The binder covered a patch of methylated-DNA--protein-cysteine methyltransferase, a DNA repair protein, here from Poribacteria bacterium. The patch comprised two loops, one face of a helix and the C-terminal tail.

Target sequence: MTQYTEFSAKSFGRIILVATDFGLSHVIFPDMTQDESERSKLAIMDAQRDDEAVKSIVETLSRYFAGGRVEFTDIPVDLSNCRPFQRDVLNITRQISYGEVRTYKWLATHLGKPKASRQVGQALARNPVAIIIPCHRVIGSDGSLTGYGLGLSIKRQLLTMESSFSTVL

Starting binder, a 65-residue minibinder: SKEEFEEEFLMLVNAIKIALAEDLSPEEKKRLVSGRMKKLEDYMKENGIEEDEAVRKLFREARKI

Predicted starting complex, target first:
């Protein structure tokens, strides 16, 4: 059984959460890109709206987007539609704590596949549950952001918020 | 631009965080962290940026190495 809800966060517009009996399967931002808009239409096609089903996740995400220090590790996720390599990448990514960053190389090494940094990046670009699995915390070895499914401007905003520093200029 | 300053500052902060998290020998880590801290300190001085609490916390962690 697949259920969805919709809520809004000012800087992100609408956010659609899709859950199965096994957990959260999608976090979608229809107003951010055309690809996200199309993803939302497909994801809810066979789902029933139920705003109570993931109410606690909505509350936790709302606190996060308001600048709160939040960990998402207790939220069940359903990665059953991910291929095995992507699932392994996402599970390791999930361990990166609020305010921390790791490199693509670090993830590849922890997968036991130290030469697969490019493949790690591709798997992260297709992360179906962005924010909850914090792919924005994975960056280049020189500190550069390199890429992000929702765009580099959003990745920078998230990392700046999590660092709690103020830009004085 | 303001966006360019924010990008550069964040990149320098992240570089320190990465160095702190690296599996390096203590001497290599200290050298890498010290070098990256100097870059951030020089950037802040050059642009008139004062330390806030988050930067002070980062520097305290970096100096423990």
């Amino acid at each position: 059984m697949t259920q969805y809800t919709e809520f809004s966060a000012k800087s992100f517009g609408r956010i659609i959460l899709v859950a199965t009996d096994f957990g959260l399967s999608h976090v979608i931002f229809p107003d951010m890109t055309q690809d996200e808009s199309e993803r939302s239409k497909l994801a809810i096609m066979d789902a029933q709206r139920d705003d109570e089903a993931v109410k606690s996740i909505v509350e936790t995400l709302s606190r996060y987007f308001a600048g709160g220090r939040v960990e998402f590790t207790d939220i069940p996720v359903d990665l059953s539609n991910c291929r095995p390599f992507q699932r392994d990448v996402l599970n390791i990514t999930r361990q990166i704590s609020y305010g921390e960053v790791r490199t693509y190389k670090w993830l590849a090494t922890h997968l036991g596949k130290p030469k697969a940094s490019r493949q790690v990046g591709q798997a992260l670009a297709r992360n179906p549950v962005a924010i909850i699995i914090p792919c924005h915390r994975v960056i280049g070895s020189d500190g550069s952001l390199t890429g992000y499914g929702l765009g580099l401007s959003i990745k920078r905003q998230l990392l700046t918020m999590e660092s709690s520093f103020s830009t004085v200029l | 631009s303001k966006e360019e300053f924010e990008e550069e500052f964040l990149m320098l902060v992240n570089a320190i965080k990465i160095a702190l998290a690296e599996d390096l020998s203590p001497e290599e880590k200290k050298r890498l962290v010290s070098g990256r801290m100097k870059k951030l300190e020089d950037y802040m001085k050059e642009n008139g940026i004062e330390e806030d609490e988050a930067v002070r916390k980062l520097f305290r962690e970096a100096r423990k190495i």

The binder's first helix lay across the target's Gly99–Thr103 and Ile139–Leu145 loops, helical Arg156 and Leu159, and Phe165 and Leu169 of the tail. All structures and changes in binding described here were computed, not measured. Each design was compared with the best so far, called the reference, and every change was made in the binder.

## Design 1

With Phe9→Tyr/Met11→Trp/Lys17→Glu/Ile49→Gly, predicted binding went down sharply. No reliable pose emerged, leaving the cause uncertain. Lys17 had hydrogen-bonded to the target's Gly99 backbone and Ser163, a donor role glutamate cannot fill, and glycine removed the side chain that had touched the target's Val168 and Leu169.

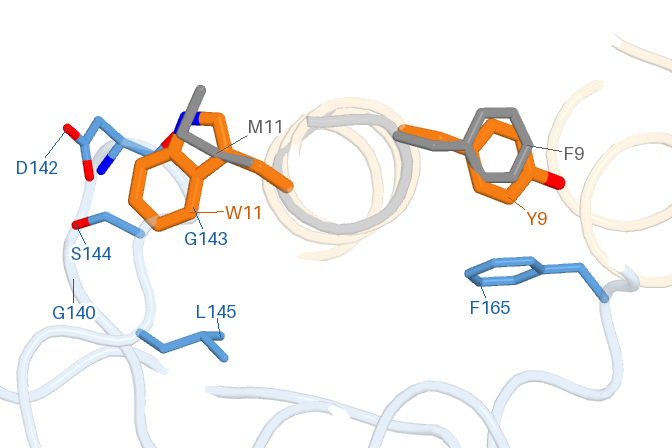
Met11→Trp/Phe9→Tyr overlaid on the reference pose near target Gly143, Ser144 and Phe165, with old side chains gray, new ones orange and target residues blue. Here and below, any dashes link polar atoms that lie close in one sampled model; the discussion ignores those that don't recur across predictions.

## Design 2

For Glu7→Thr/Leu10→Ile/Met11→Tyr, the predicted outcome was a large loss of affinity, with no dependable placement of the binder. The changes removed Glu7's salt bridge to the target's Arg156, reshaped a central hydrophobic contact and put a ring where methionine had met target Gly143 and Ser144. Their effects could not be separated.

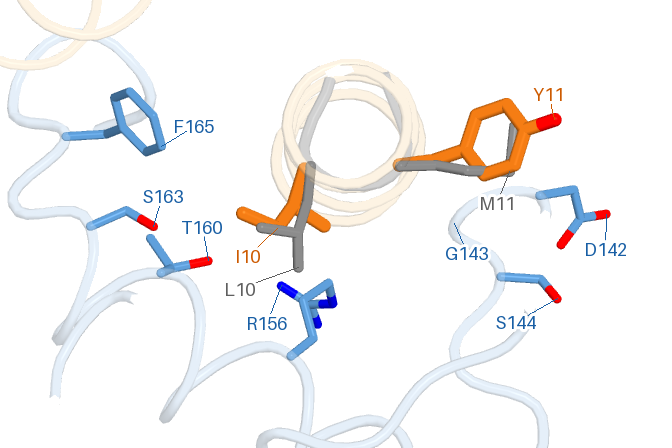
Leu10→Ile/Met11→Tyr near target Gly143, Ser144, Arg156 and Phe165.

## Design 3

The computed effect of Glu3→Asn/Met11→Tyr/Ile18→Leu on binding was detrimental. Tyr11 hydrogen-bonded to the target's Asp142 backbone but left Ser144, while Leu18 traded target Ser141 for Val101 and Arg102. Asn3 lost a marginal contact with Arg156. The binder's Leu10 and Asn14 also slipped from Leu145 and Gly143, suggesting a poorer seat on that loop.

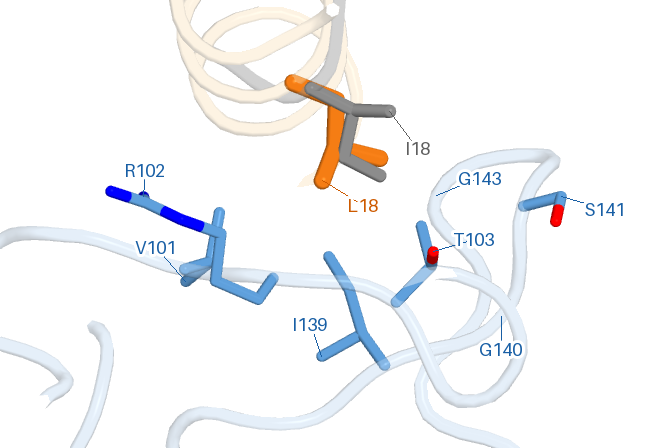
Ile18→Leu beside target Val101, Arg102, Thr103 and Ile139.

## Design 4

Here Glu6→Ala/Leu10→Ala/Ile18→Arg/Asp52→Glu greatly lowered predicted binding, and the complex could not be modelled with confidence. Alanine probably could not fill Leu10's place among the target's Leu145, Arg156, Leu159 and Phe165. Arg18 may also have been unwelcome so near the positive charge of target Arg102.

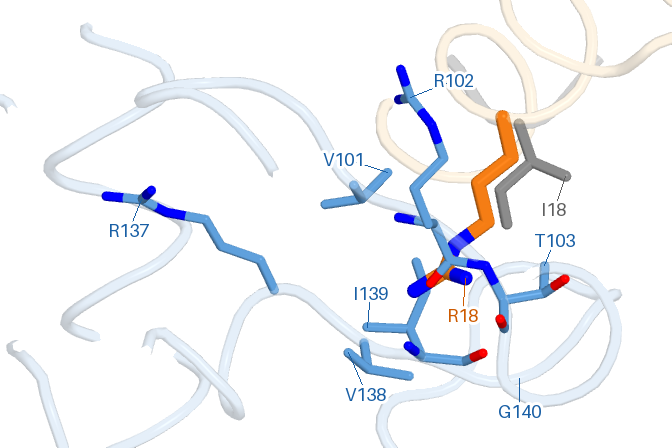
Ile18→Arg overlaid on the reference pose near target Arg102, Thr103 and Ile139.

## Design 5

Calculations indicated that Phe9→Asp/Ile49→Tyr/Asp52→Glu strongly disfavored complex formation. No trustworthy pose was found. All these positions had faced the target's tail, and replacing Phe9 with a charged group beside target Phe165 was a plausible cost, as was lengthening Asp52, which had hydrogen-bonded to Ser166.

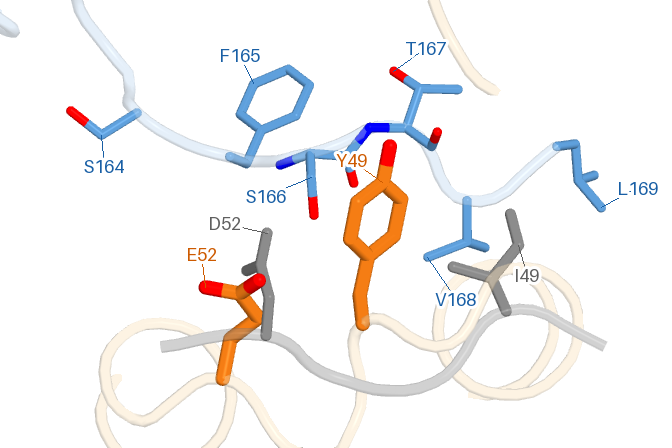
Asp52→Glu/Ile49→Tyr overlaid on the reference pose along the target's Ser164–Leu169 tail.

## Design 6

With Glu6→Lys/Phe9→Tyr/Ala54→Val, predicted binding fell. Lys6 lost the contact with the target's Thr167, Tyr9 no longer held Phe165, and Val54 shifted from Phe165 toward Ser163. The binder's Asp52 also left Phe165, so poorer burial of that ring was a likely explanation.

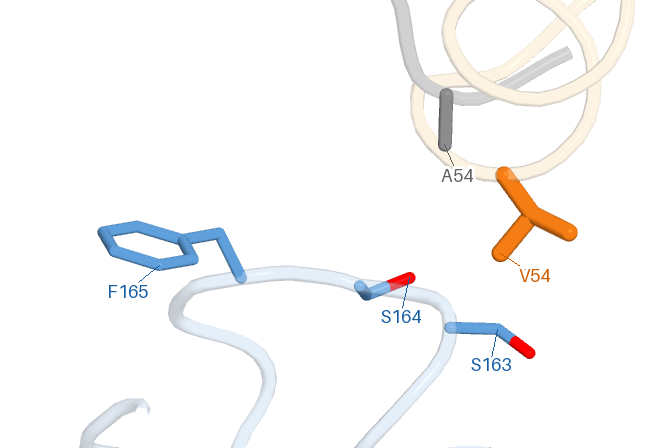
Ala54→Val beside target Ser163, Ser164 and Phe165.

## Design 7

Phe5→Ile/Glu6→Asp/Leu10→Ile/Asn47→Tyr brought a large predicted loss of affinity. Ile5, Asp6 and Tyr47 made no lasting contact where their predecessors had reached the target's Thr167 or Leu169. Ile10 kept Leu159 and Phe165 but lost Leu145 and Arg156. The grip thus seemed to loosen at both the tail and the center.

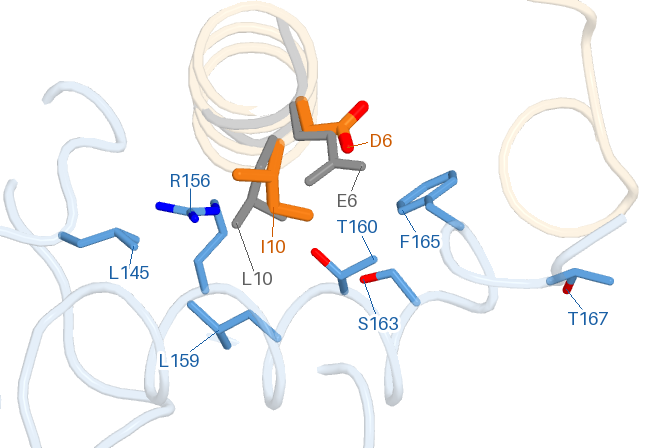
Leu10→Ile/Glu6→Asp near target Leu145, Leu159, Phe165 and Thr167.

## Design 8

The modelled effect of Asn14→Asp/Ile49→Phe/Asp52→Asn was severely detrimental, and the binder's position became uncertain. Asn14 had rested against the target's Ile139 and Gly143, where burying a charge could be costly, although the changes facing the tail may also have contributed.

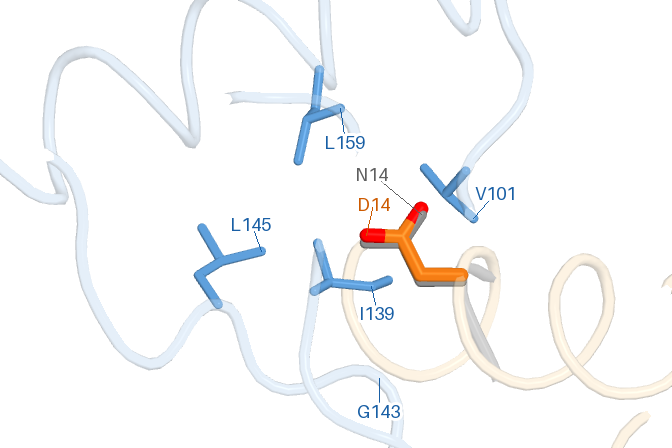
Asn14→Asp overlaid on the reference pose near target Ile139, Gly143 and Leu145.

## Design 9

Here Glu7→Thr/Met11→Glu/Asp52→Asn raised predicted binding, and this design became the reference. Glu11 kept methionine's contacts with the target's Gly143 and Ser144 and added a hydrogen bond to the Leu145 backbone, whose amide would suit a carboxylate. Thr7 hydrogen-bonded to Arg156, while the binder's Glu3 and Glu6 now supplied salt bridges to it. Asn52 bonded to the backbone of target Ser164 instead of Ser166. The gain belonged to the combination.

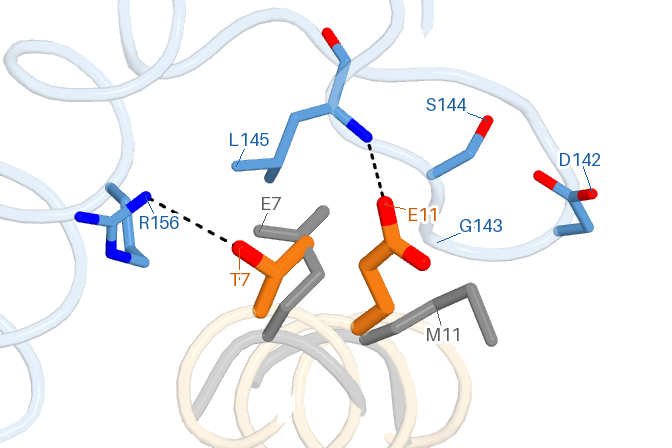
Met11→Glu/Glu7→Thr beside target Gly143, Ser144, Leu145 and Arg156.

## Design 10

Calculations showed Phe9→Met/Ala15→Phe/Ile18→Phe strongly disfavoring the complex. Met9 still touched the target's Phe165 and Phe15 reached Asp142, but Phe18 kept only Thr103, losing Val101, Arg102 and Ile139. The binder's Asn14 and Lys17 also lost contacts, as though the added rings had propped the helix away from the loops.

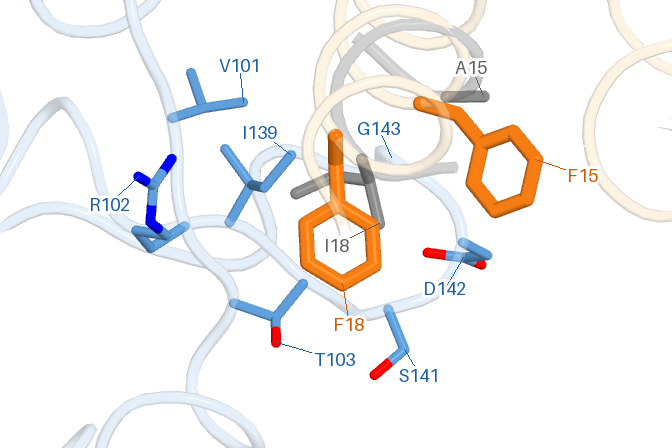
Ile18→Phe/Ala15→Phe near target Thr103, Ile139 and Asp142.

## Design 11

With Lys2→Tyr/Glu6→Leu/Glu11→Gln, predicted binding stayed about level, and the reference was retained. Leu6 rested against the target's Arg156 in place of a salt bridge, and Gln11 hydrogen-bonded to the backbone of Asp142 instead of Leu145. Position 2 remained off the interface. Neither acidic side chain appeared indispensable, though a new bond from the binder's Asn14 to Gly143 may have compensated.

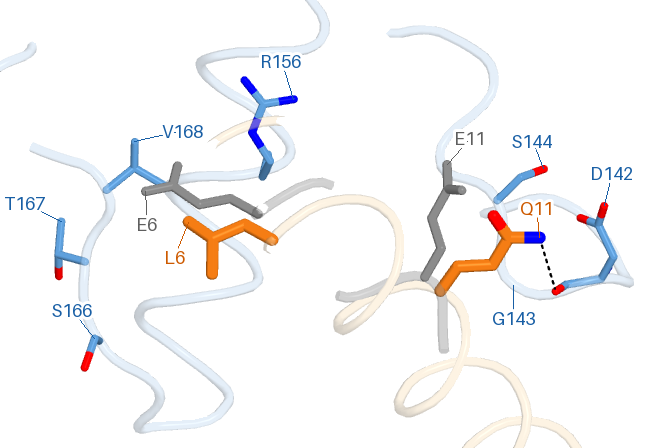
Glu11→Gln/Glu6→Leu near target Asp142, Gly143, Ser144 and Arg156.

## Design 12

For Glu3→His/Phe9→Val/Leu10→Arg/Asn52→Asp, the prediction was a steep loss of affinity, without a credible pose. Arg10 would have brought a charge between the target's Leu145 and Leu159, next to the like-charged Arg156. His3 also gave up a salt bridge to that arginine, and Val9 offered Phe165 less surface.

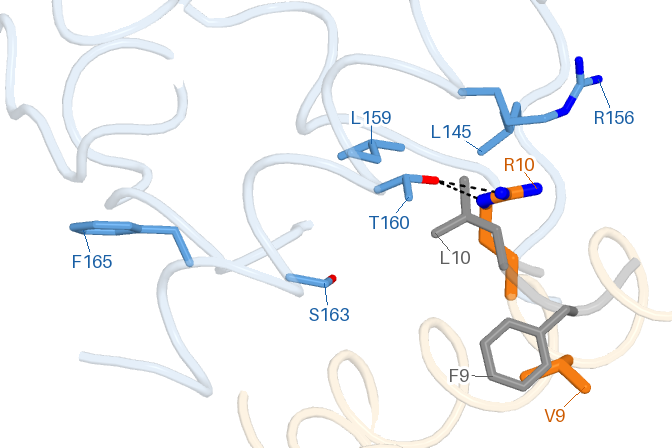
Leu10→Arg/Phe9→Val near target Leu145, Arg156, Leu159 and Phe165.

## Design 13

The effect of Glu6→Asp/Thr7→Tyr/Ile18→Thr on predicted binding was unfavorable. Thr18 gained a hydrogen bond to the target's Ser141 backbone but left Val101 and Arg102. Tyr7 leaned on Arg156 without threonine's hydrogen bond, and the salt bridges from binder positions 3 and 6 disappeared. The weaker pairing with that arginine may have outweighed the gains.

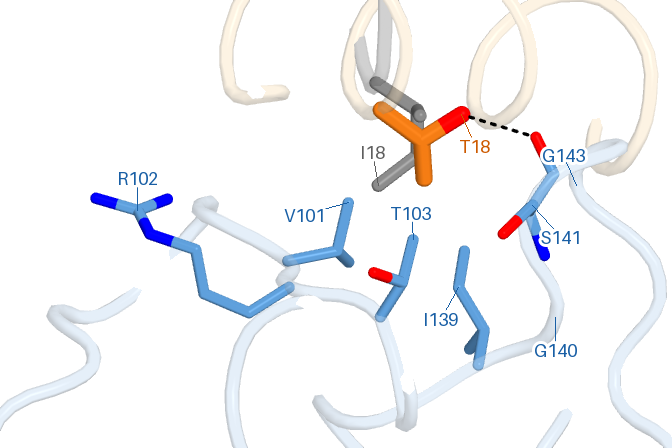
Ile18→Thr beside target Thr103, Ile139 and Ser141.

## Design 14

Here Phe5→Tyr/Glu6→Ala/Ile18→Gln lowered computed binding greatly, leaving no convincing arrangement of the complex. Ala6 could not pair with the target's Arg156. The other changes added polar groups at nonpolar contacts, with Leu169 for position 5 and with Val101 and Ile139 for position 18, possibly weakening both ends of the helix.

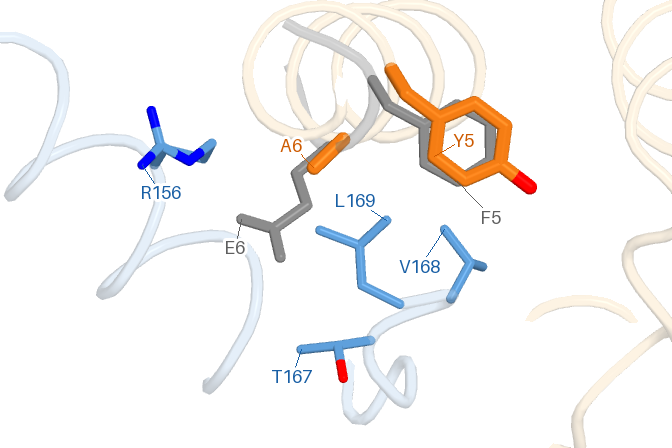
Phe5→Tyr/Glu6→Ala overlaid on the reference pose near target Arg156 and Leu169.

## Design 15

Calculations indicated that Leu10→Ile/Leu12→Gly/Val13→Gln/Glu41→Gln strongly favored complex formation, making this the new reference. Ile10 held the target's Leu145 and Leu159 but released Arg156, Gln13 kept valine's contact with Phe165, and positions 12 and 41 stayed off the interface.

These contacts hardly explained the gain. The helix may have settled differently, since the binder's Asn14 now hydrogen-bonded to the Gly143 backbone and its Glu22 to Thr103. Ile10 had also appeared in designs 2 and 7, so its value probably depended on its neighbors, if it contributed at all.

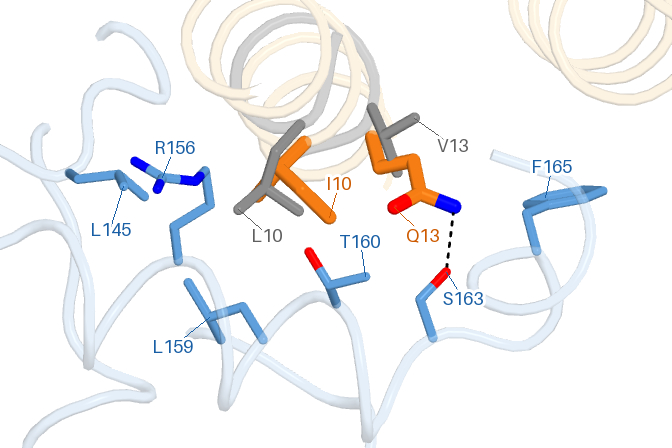
Leu10→Ile/Val13→Gln near target Leu145, Leu159 and Phe165.

## Design 16

With Ile10→Leu/Ala15→Val/Ala21→Gly/Ala54→Pro, predicted binding held roughly steady, and the reference stood. Leu10 regained the target's Arg156, Val15 and Gly21 only grazed the loops, and Pro54 moved from Phe165 and Val168 to Ser166 and Thr167. New tail contacts may have offset the loss of Glu11's bond to Leu145. The result suggested that isoleucine at position 10 was not essential to the preceding gain.

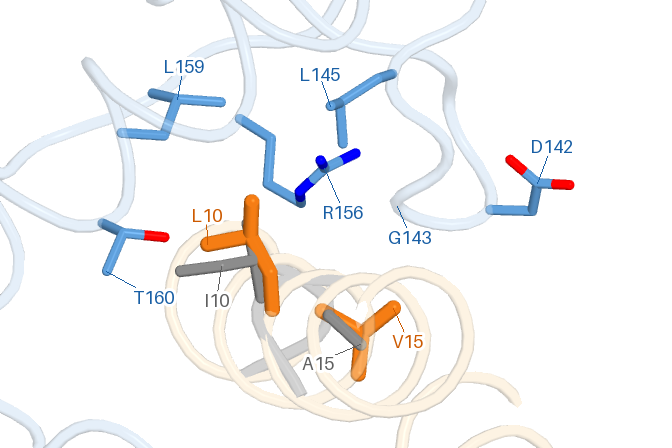
Ile10→Leu/Ala15→Val near target Asp142, Leu145, Arg156 and Leu159.

## What the target favored

Design 15 was the best overall, with a confidently modelled interface and far better predicted binding than the start. It carried Glu7→Thr/Leu10→Ile/Met11→Glu/Leu12→Gly/Val13→Gln/Glu41→Gln/Asp52→Asn.

Final binder: SKEEFETEFIEGQNAIKIALAEDLSPEEKKRLVSGRMKKLQDYMKENGIEENEAVRKLFREARKI

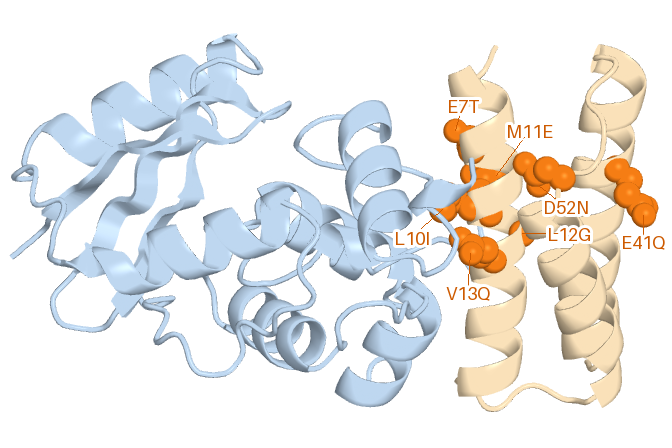
The final complex, with the target pale blue, the binder pale orange and side chains that differ from the start as orange spheres.

The predictions favored hydrophobic anchors along the binder's first helix: Phe5 and Phe9 against the target's Leu169 and Phe165, leucine or isoleucine at position 10 against Leu145 and Leu159, and Ile18 against Thr103 and Ile139.

Around these, they favored polar partners for the target's exposed backbone and charges. Glutamate or glutamine at binder position 11, together with Asn14, suited the Asp142–Leu145 stretch. The binder's Lys17 bonded to target Gly99, Glu22 to Thr103 and Arg36 to Asp142, while Glu3 and Glu6 paired with Arg156.

Designs fared worse when they replaced Phe5, Phe9 or Ile18, put alanine or arginine at position 10, placed an aromatic ring at 11, or made 14 or 17 acidic. Because changes always came in groups, these are patterns to avoid in the predictions rather than verdicts on single residues.